Researcher: The target is a bacterial NTP pyrophosphohydrolase MazG-like domain-containing protein: MSVITLPERACMADYQRYIHELEAMHGWLEVDLVHNGFLMTEEVGELFKAIRNYEKLFRECKGDDGQPAEQTPDEDTLREQARSEAADEIADVLNYLLAIANRLDIDVERAFRRKNSNNQRRRWA

The starting minibinder is: HRERRLRRLQRRLVRVRDRAVDLVKAGVSDGDAGRLLFLHARAASILRDAEKASDEDFEEVEEEAVDALEELEDFADRAEEALEERNQ

A model of the two together, with the target as the first chain:
Amino acid sequence: MSVITLPERACMADYQRYIHELEAMHGWLEVDLVHNGFLMTEEVGELFKAIRNYEKLFRECKGDDGQPAEQTPDEDTLREQARSEAADEIADVLNYLLAIANRLDIDVERAFRRKNSNNQRRRWA
Amino acid sequence: HRERRLRRLQRRLVRVRDRAVDLVKAGVSDGDAGRLLFLHARAASILRDAEKASDEDFEEVEEEAVDALEELEDFADRAEEALEERNQ
């Protein structure tokens, strides 16, 4: 089986193609849209777990003099592990977003550009 | 031993997820669809915790996973009943 690749300067369409090929390789293209929604929401929950862990480890503890709490080497290692876990969950959520976009024939780059042009004009409450 | 128990719970999660998907496709209320989505994500998260649990913690986390699966299964029963009543 050939390896699925991305060009070094990949665009959103390359990522959408990559995900389509990955799903084809594993037989996942038959998983319907609602089912993929359930799976994506599971990964969103895992991302929230990773975010909460990261925030707990990075919370600044101000003493009476306002100085941040001193960190130990074990905390630096745990912080990096939490960041790595969050990165994995971000990738999982992105993969499901791309899989859903593919099933709906949505060009993600065009959708992003259109939506964010409108967001720049949005009045914030 | 714990791997077999985990695999049994994983199969149970898959089965109830498939059922929840079918209920959403069948047109349960927006509220019931949202609750199914939430309960499934919660059960899946706890089961992942059980997969990562130390041997010391495993049985407690496994019990929590079973409880979450039962809550999802019970709600799926209620959502199905509500859908059937609405369609009669």

Where do they meet?

Modeller: The binder's first two helices lie against a mostly helical target surface, with nonpolar Val34, Phe38 and Leu39 near charged Asp32, Glu42, Glu43, Glu46 and Lys49. Every structure and shift in binding here is computed, not measured.

Researcher: What happens when the binder takes valine 24 to histidine and leucine 37 to isoleucine?

Modeller: Val24 rests on the target's Val34 and Phe38, and Leu37 on its Phe38 and Thr41. The mutant scores far below the parent, with no reliable bound structure. Polar histidine may suit that greasy patch poorly, but neither change is isolated.

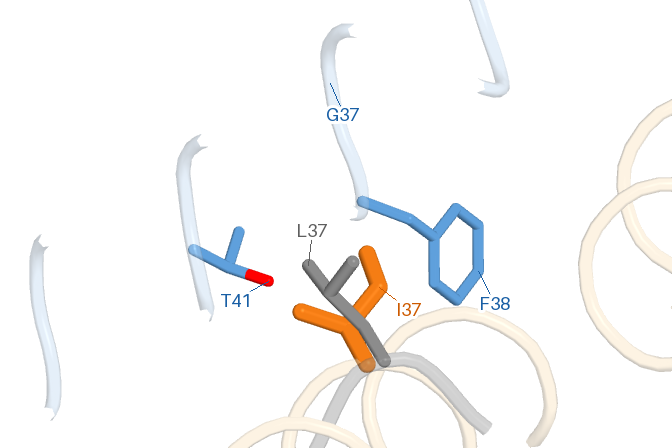
Leucine 37 to isoleucine near the target's Gly37, Phe38 and Thr41, with the old side chain gray, the new one orange and target residues blue. The close-ups each come from a single predicted structure, whose polar contacts are dashed; only those that persist from model to model count as bonds in the text.

Researcher: And leucine 37 to isoleucine with alanine 44 to lysine?

Modeller: The binder's Ala44 sits against target Glu42. This pair also lands far below the parent, and its placement is uncertain. Lysine could complement glutamate, but may lack room here.

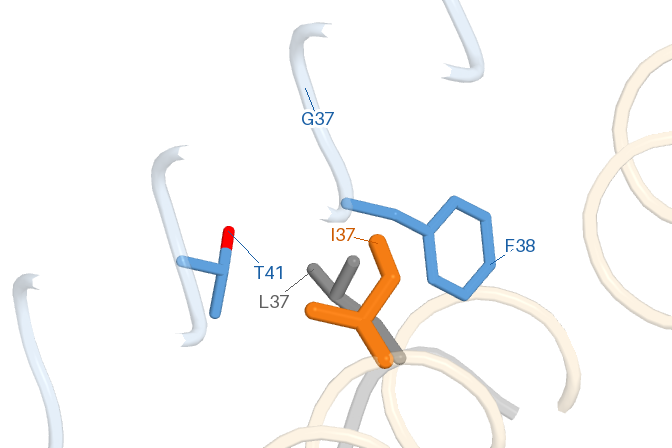
Leucine 37 to isoleucine beside the target's Gly37, Phe38 and Thr41.

Researcher: What about leucine 37 to alanine with arginine 48 to lysine?

Modeller: The binder's Arg48 lies against target Glu42 and Glu46 and forms salt bridges with Glu42 and Glu43. The mutant scores below the parent. Ala37 only grazes Phe38 and Thr41, while Lys48 keeps just the Glu46 contact. Either shorter side chain could be responsible.

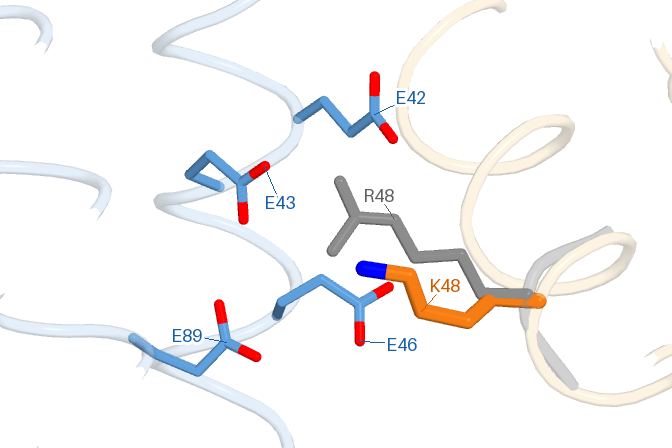
Arginine 48 to lysine among the target's Glu42, Glu43, Glu46 and Glu89.

Researcher: How does histidine 40 to valine fare?

Modeller: The binder's His40 leans on target Phe38. Valine scores above it, so this mutant becomes the parent. Val40 touches both Phe38 and Glu42, although the binder's Arg48 lets go of Glu42 and its Ser45 loses a hydrogen bond to Glu46. A smaller side chain probably fits better here.

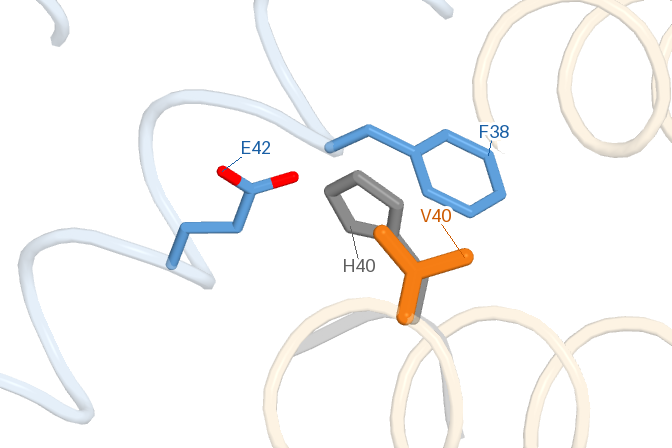
Histidine 40 to valine beside the target's Phe38 and Glu42.

Researcher: Suppose it then takes alanine 33 to methionine and valine 40 to asparagine?

Modeller: The binder's Ala33 has no lasting target contact, and Val40 has the two just described. The mutant scores above the parent, and both changes carry forward. Met33 stays clear of the target. Asn40 keeps Phe38 and hydrogen-bonds to Glu42, while the binder's Arg48 loses a salt bridge it had with Glu46. A compact hydrogen-bond donor plausibly suits this boundary between ring and acid, though methionine may contribute.

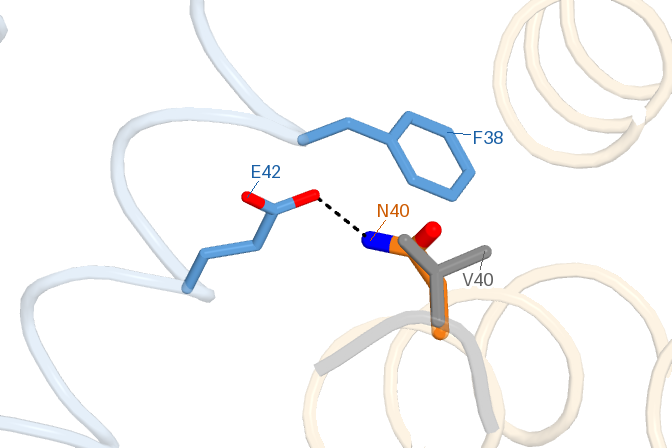
Valine 40 to asparagine beside the target's Phe38 and Glu42.

Researcher: What does leucine 37 to isoleucine do alone?

Modeller: Leu37 still meets the target's Phe38 and Thr41. The mutant scores level with the parent, which stays. Isoleucine keeps both contacts. That points to His24 and Lys44 as the likelier causes of the earlier drops, although the parent differed then.

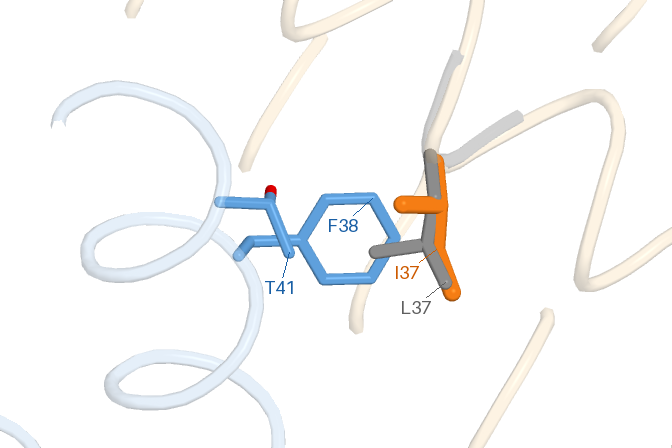
Leucine 37 to isoleucine against the target's Phe38 and Thr41.

Researcher: And alanine 20 to leucine with leucine 37 to lysine?

Modeller: Both original binder residues touch target Phe38. The result falls far below the parent, without a dependable binding arrangement. Leucine may crowd the ring, or lysine may put a charge against it.

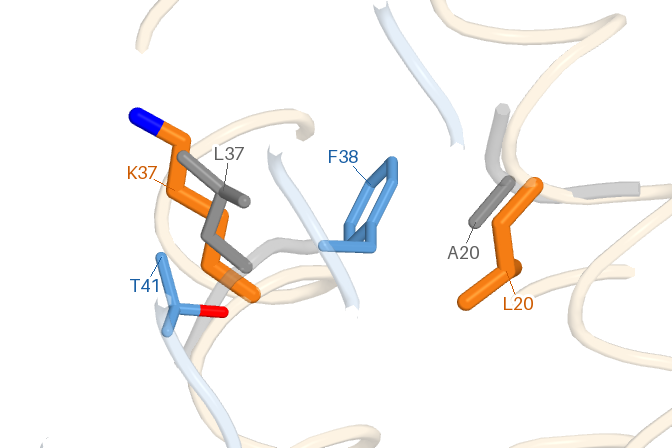
Alanine 20 to leucine and leucine 37 to lysine near the target's Phe38 and Thr41.

Researcher: How about alanine 20 to methionine with lysine 25 to asparagine?

Modeller: Alongside Ala20's contact with Phe38, the binder's Lys25 forms a salt bridge with target Asp32 and lies against Val34. This mutant scores far below the parent and cannot be placed with confidence. Both larger residues at 20 accompany steep drops, suggesting tight space, but neither comes alone, and asparagine cannot form that salt bridge.

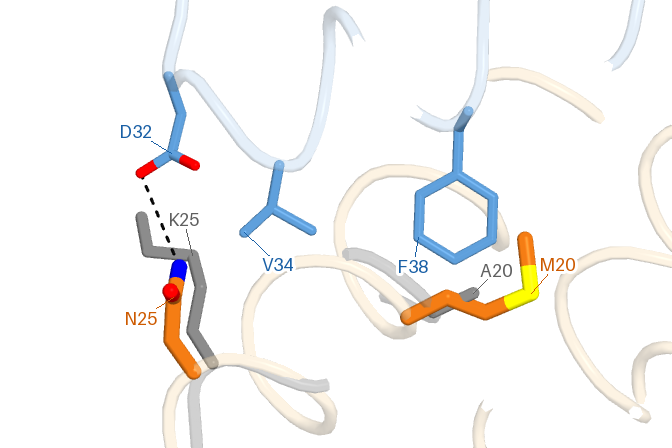
Alanine 20 to methionine and lysine 25 to asparagine near the target's Asp32, Val34 and Phe38.

Researcher: What comes of glutamate 81 to valine?

Modeller: Glu81, on the binder's third helix, has no regular target partner. The two score about equally, so the parent stays. Valine finds no partner either.

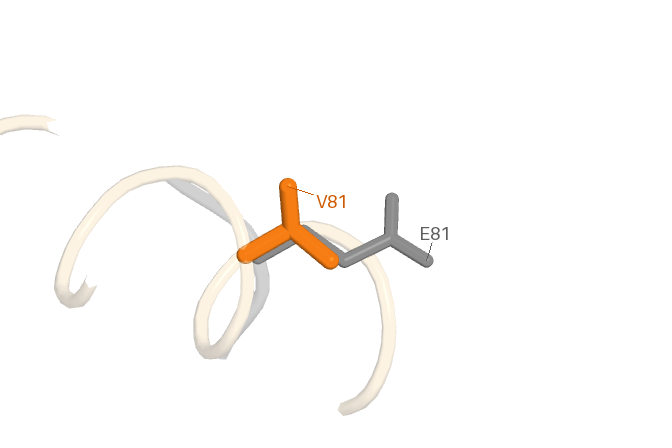
Glutamate 81 to valine, with no target residue close enough to draw.

Researcher: And glycine 34 to leucine?

Modeller: Gly34, on the binder's second helix, makes no persistent target contact. The mutant scores above the parent and replaces it. Leu34 makes none either, so contacts don't explain the gain. Leucine favors helices more than glycine does and may steady this one.

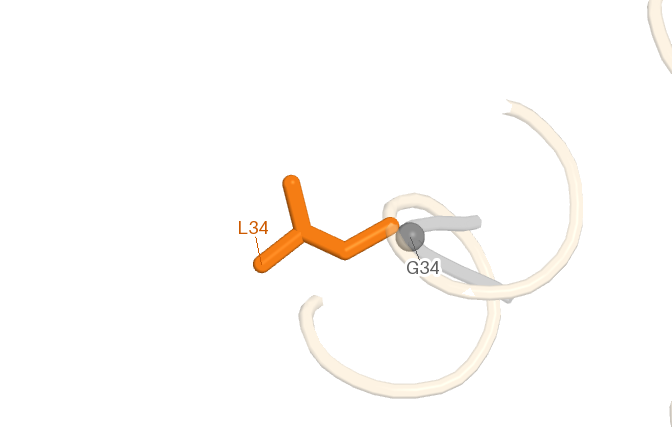
Glycine 34 to leucine, with no target residue within drawing range.

Researcher: What about arginine 17 to phenylalanine with serine 45 to threonine?

Modeller: The binder's Arg17 lies across target His35, Phe38 and Leu39 and in this parent has a salt bridge to Glu42. Its Ser45 hydrogen-bonds to target Lys49, including through backbone. Together the changes score far below the parent. Phe17 keeps the packing without the salt bridge, and Thr45 touches Lys49 without hydrogen bonding. Those polar links probably matter, though their shares cannot be separated.

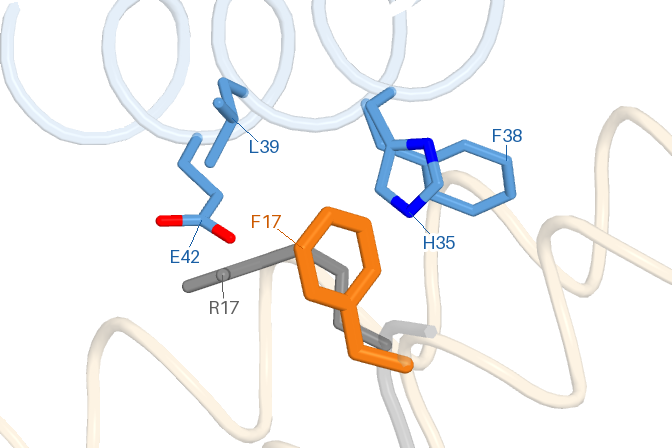
Arginine 17 to phenylalanine by the target's His35, Phe38, Leu39 and Glu42.

Researcher: How do leucine 13 to histidine and alanine 41 to valine do?

Modeller: The binder's Leu13 has no consistent target contact, and its Ala41 touches target Thr41. Scoring above the parent, this mutant takes its place. His13 brushes Glu42, and Val41 stays on Thr41. The binder's Arg17 trades packing on His35 for Glu42, and its Leu36 leaves Phe38. Valine may fill the space better, but either change could drive the gain.

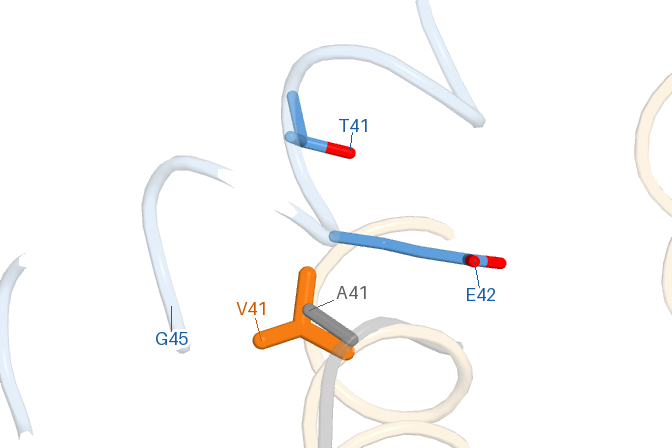
Alanine 41 to valine near the target's Thr41, Glu42 and Gly45.

Researcher: And arginine 42 to isoleucine with glutamate 71 to aspartate?

Modeller: Neither binder residue steadily engages the target. The mutant scores on a par with the parent and is set aside. The replacements also stay clear, and the binder's Arg17 stops packing against target Glu42 at no evident cost.

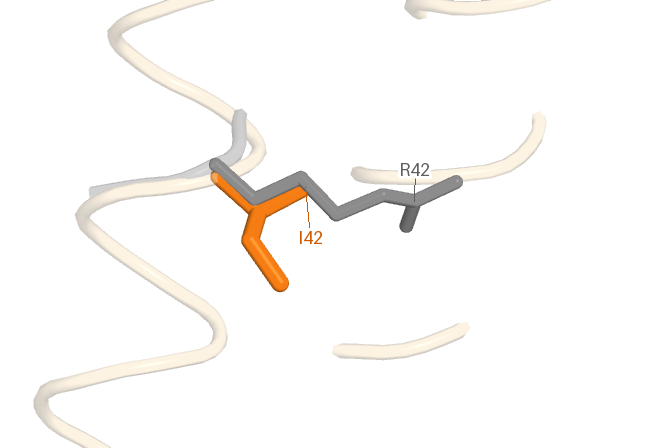
Arginine 42 to isoleucine, with no target residue near enough to show.

Researcher: What does leucine 37 to isoleucine do in this parent?

Modeller: Here Leu37 touches only target Phe38. The mutant scores about even, so leucine stays. Isoleucine reaches Thr41 too, but the extra contact apparently adds little.

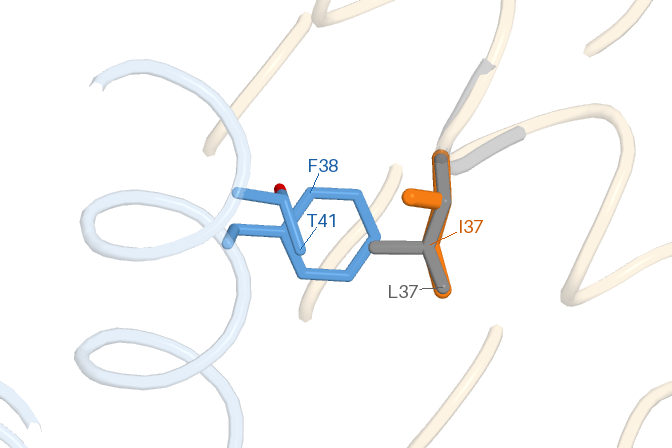
Leucine 37 to isoleucine next to the target's Phe38 and Thr41.

Researcher: And aspartate 18 to asparagine?

Modeller: The binder's Asp18 just skims target His35. Mutant and parent score alike, and the parent stands. Asn18 makes the same faint contact, so the charge seems unimportant.

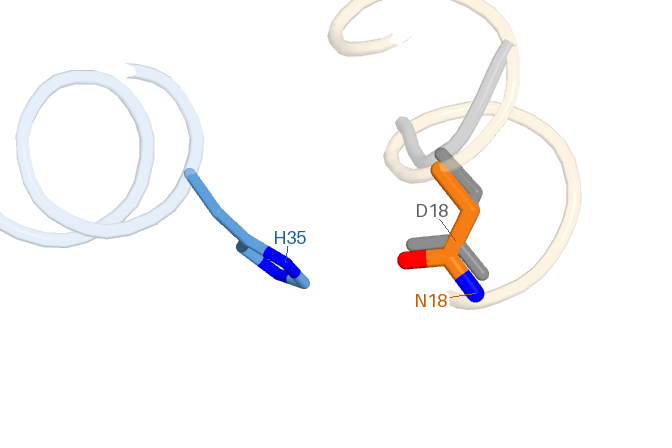
Aspartate 18 to asparagine near the target's His35.

Researcher: What about valine 66 to isoleucine?

Modeller: Val66, in the binder's third helix, lies outside the interface. The mutant scores level with the parent and is not kept. Ile66 likewise gains no target contact.

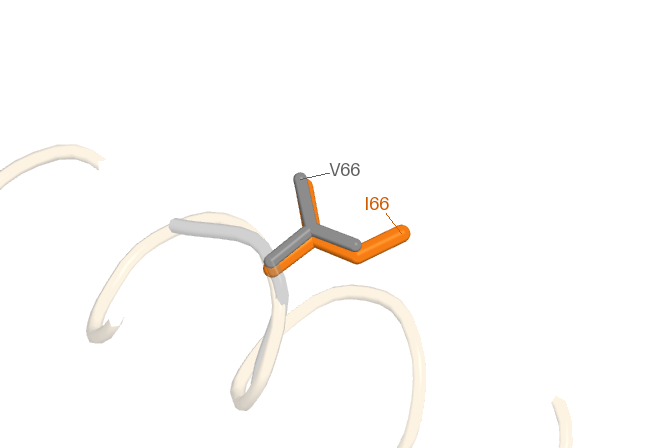
Valine 66 to isoleucine, with no target residue close enough to appear.

Researcher: Which design comes out best?

Modeller: The one carrying His13, Met33, Leu34, Asn40 and Val41. It scores far above the start, with a confidently predicted interface. Its sequence is: HRERRLRRLQRRHVRVRDRAVDLVKAGVSDGDMLRLLFLNVRAASILRDAEKASDEDFEEVEEEAVDALEELEDFADRAEEALEERNQ

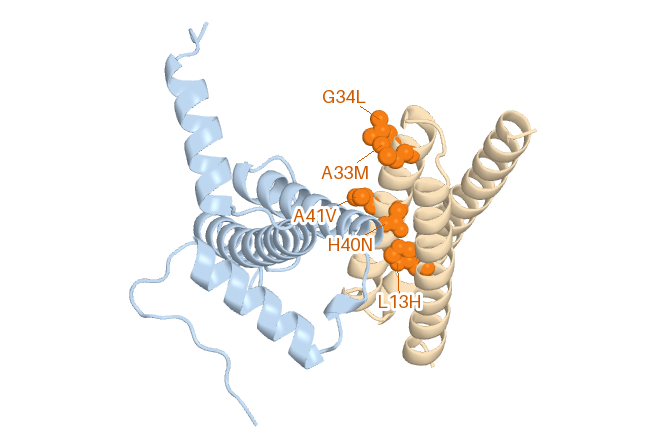
The whole final complex, with the target pale blue, the binder pale orange and side chains that differ from the start as orange spheres.

Researcher: So what does this target want from a binder?

Modeller: The predictions favor nonpolar cover for the target's Phe38 and Val34, supplied by the binder's Ala20, Val21, Val24 and leucine or isoleucine at 37, with Val41 against target Thr41. They favor a compact residue at binder position 40, best of those tried an asparagine bonding to target Glu42. Leucine outdoes glycine at binder position 34, perhaps by steadying the helix.

Around that core, the favored design matches polar partners, binder to target: Arg17 to Glu42, Lys25 to Asp32, Arg48 to Glu43, and Ser45 and Asp49 to Lys49. The predictions discourage bulk at binder positions 20 and 44, polar or charged residues at 24 and 37, trimming 37 to alanine, and giving up those polar links, though each warning rests on paired changes.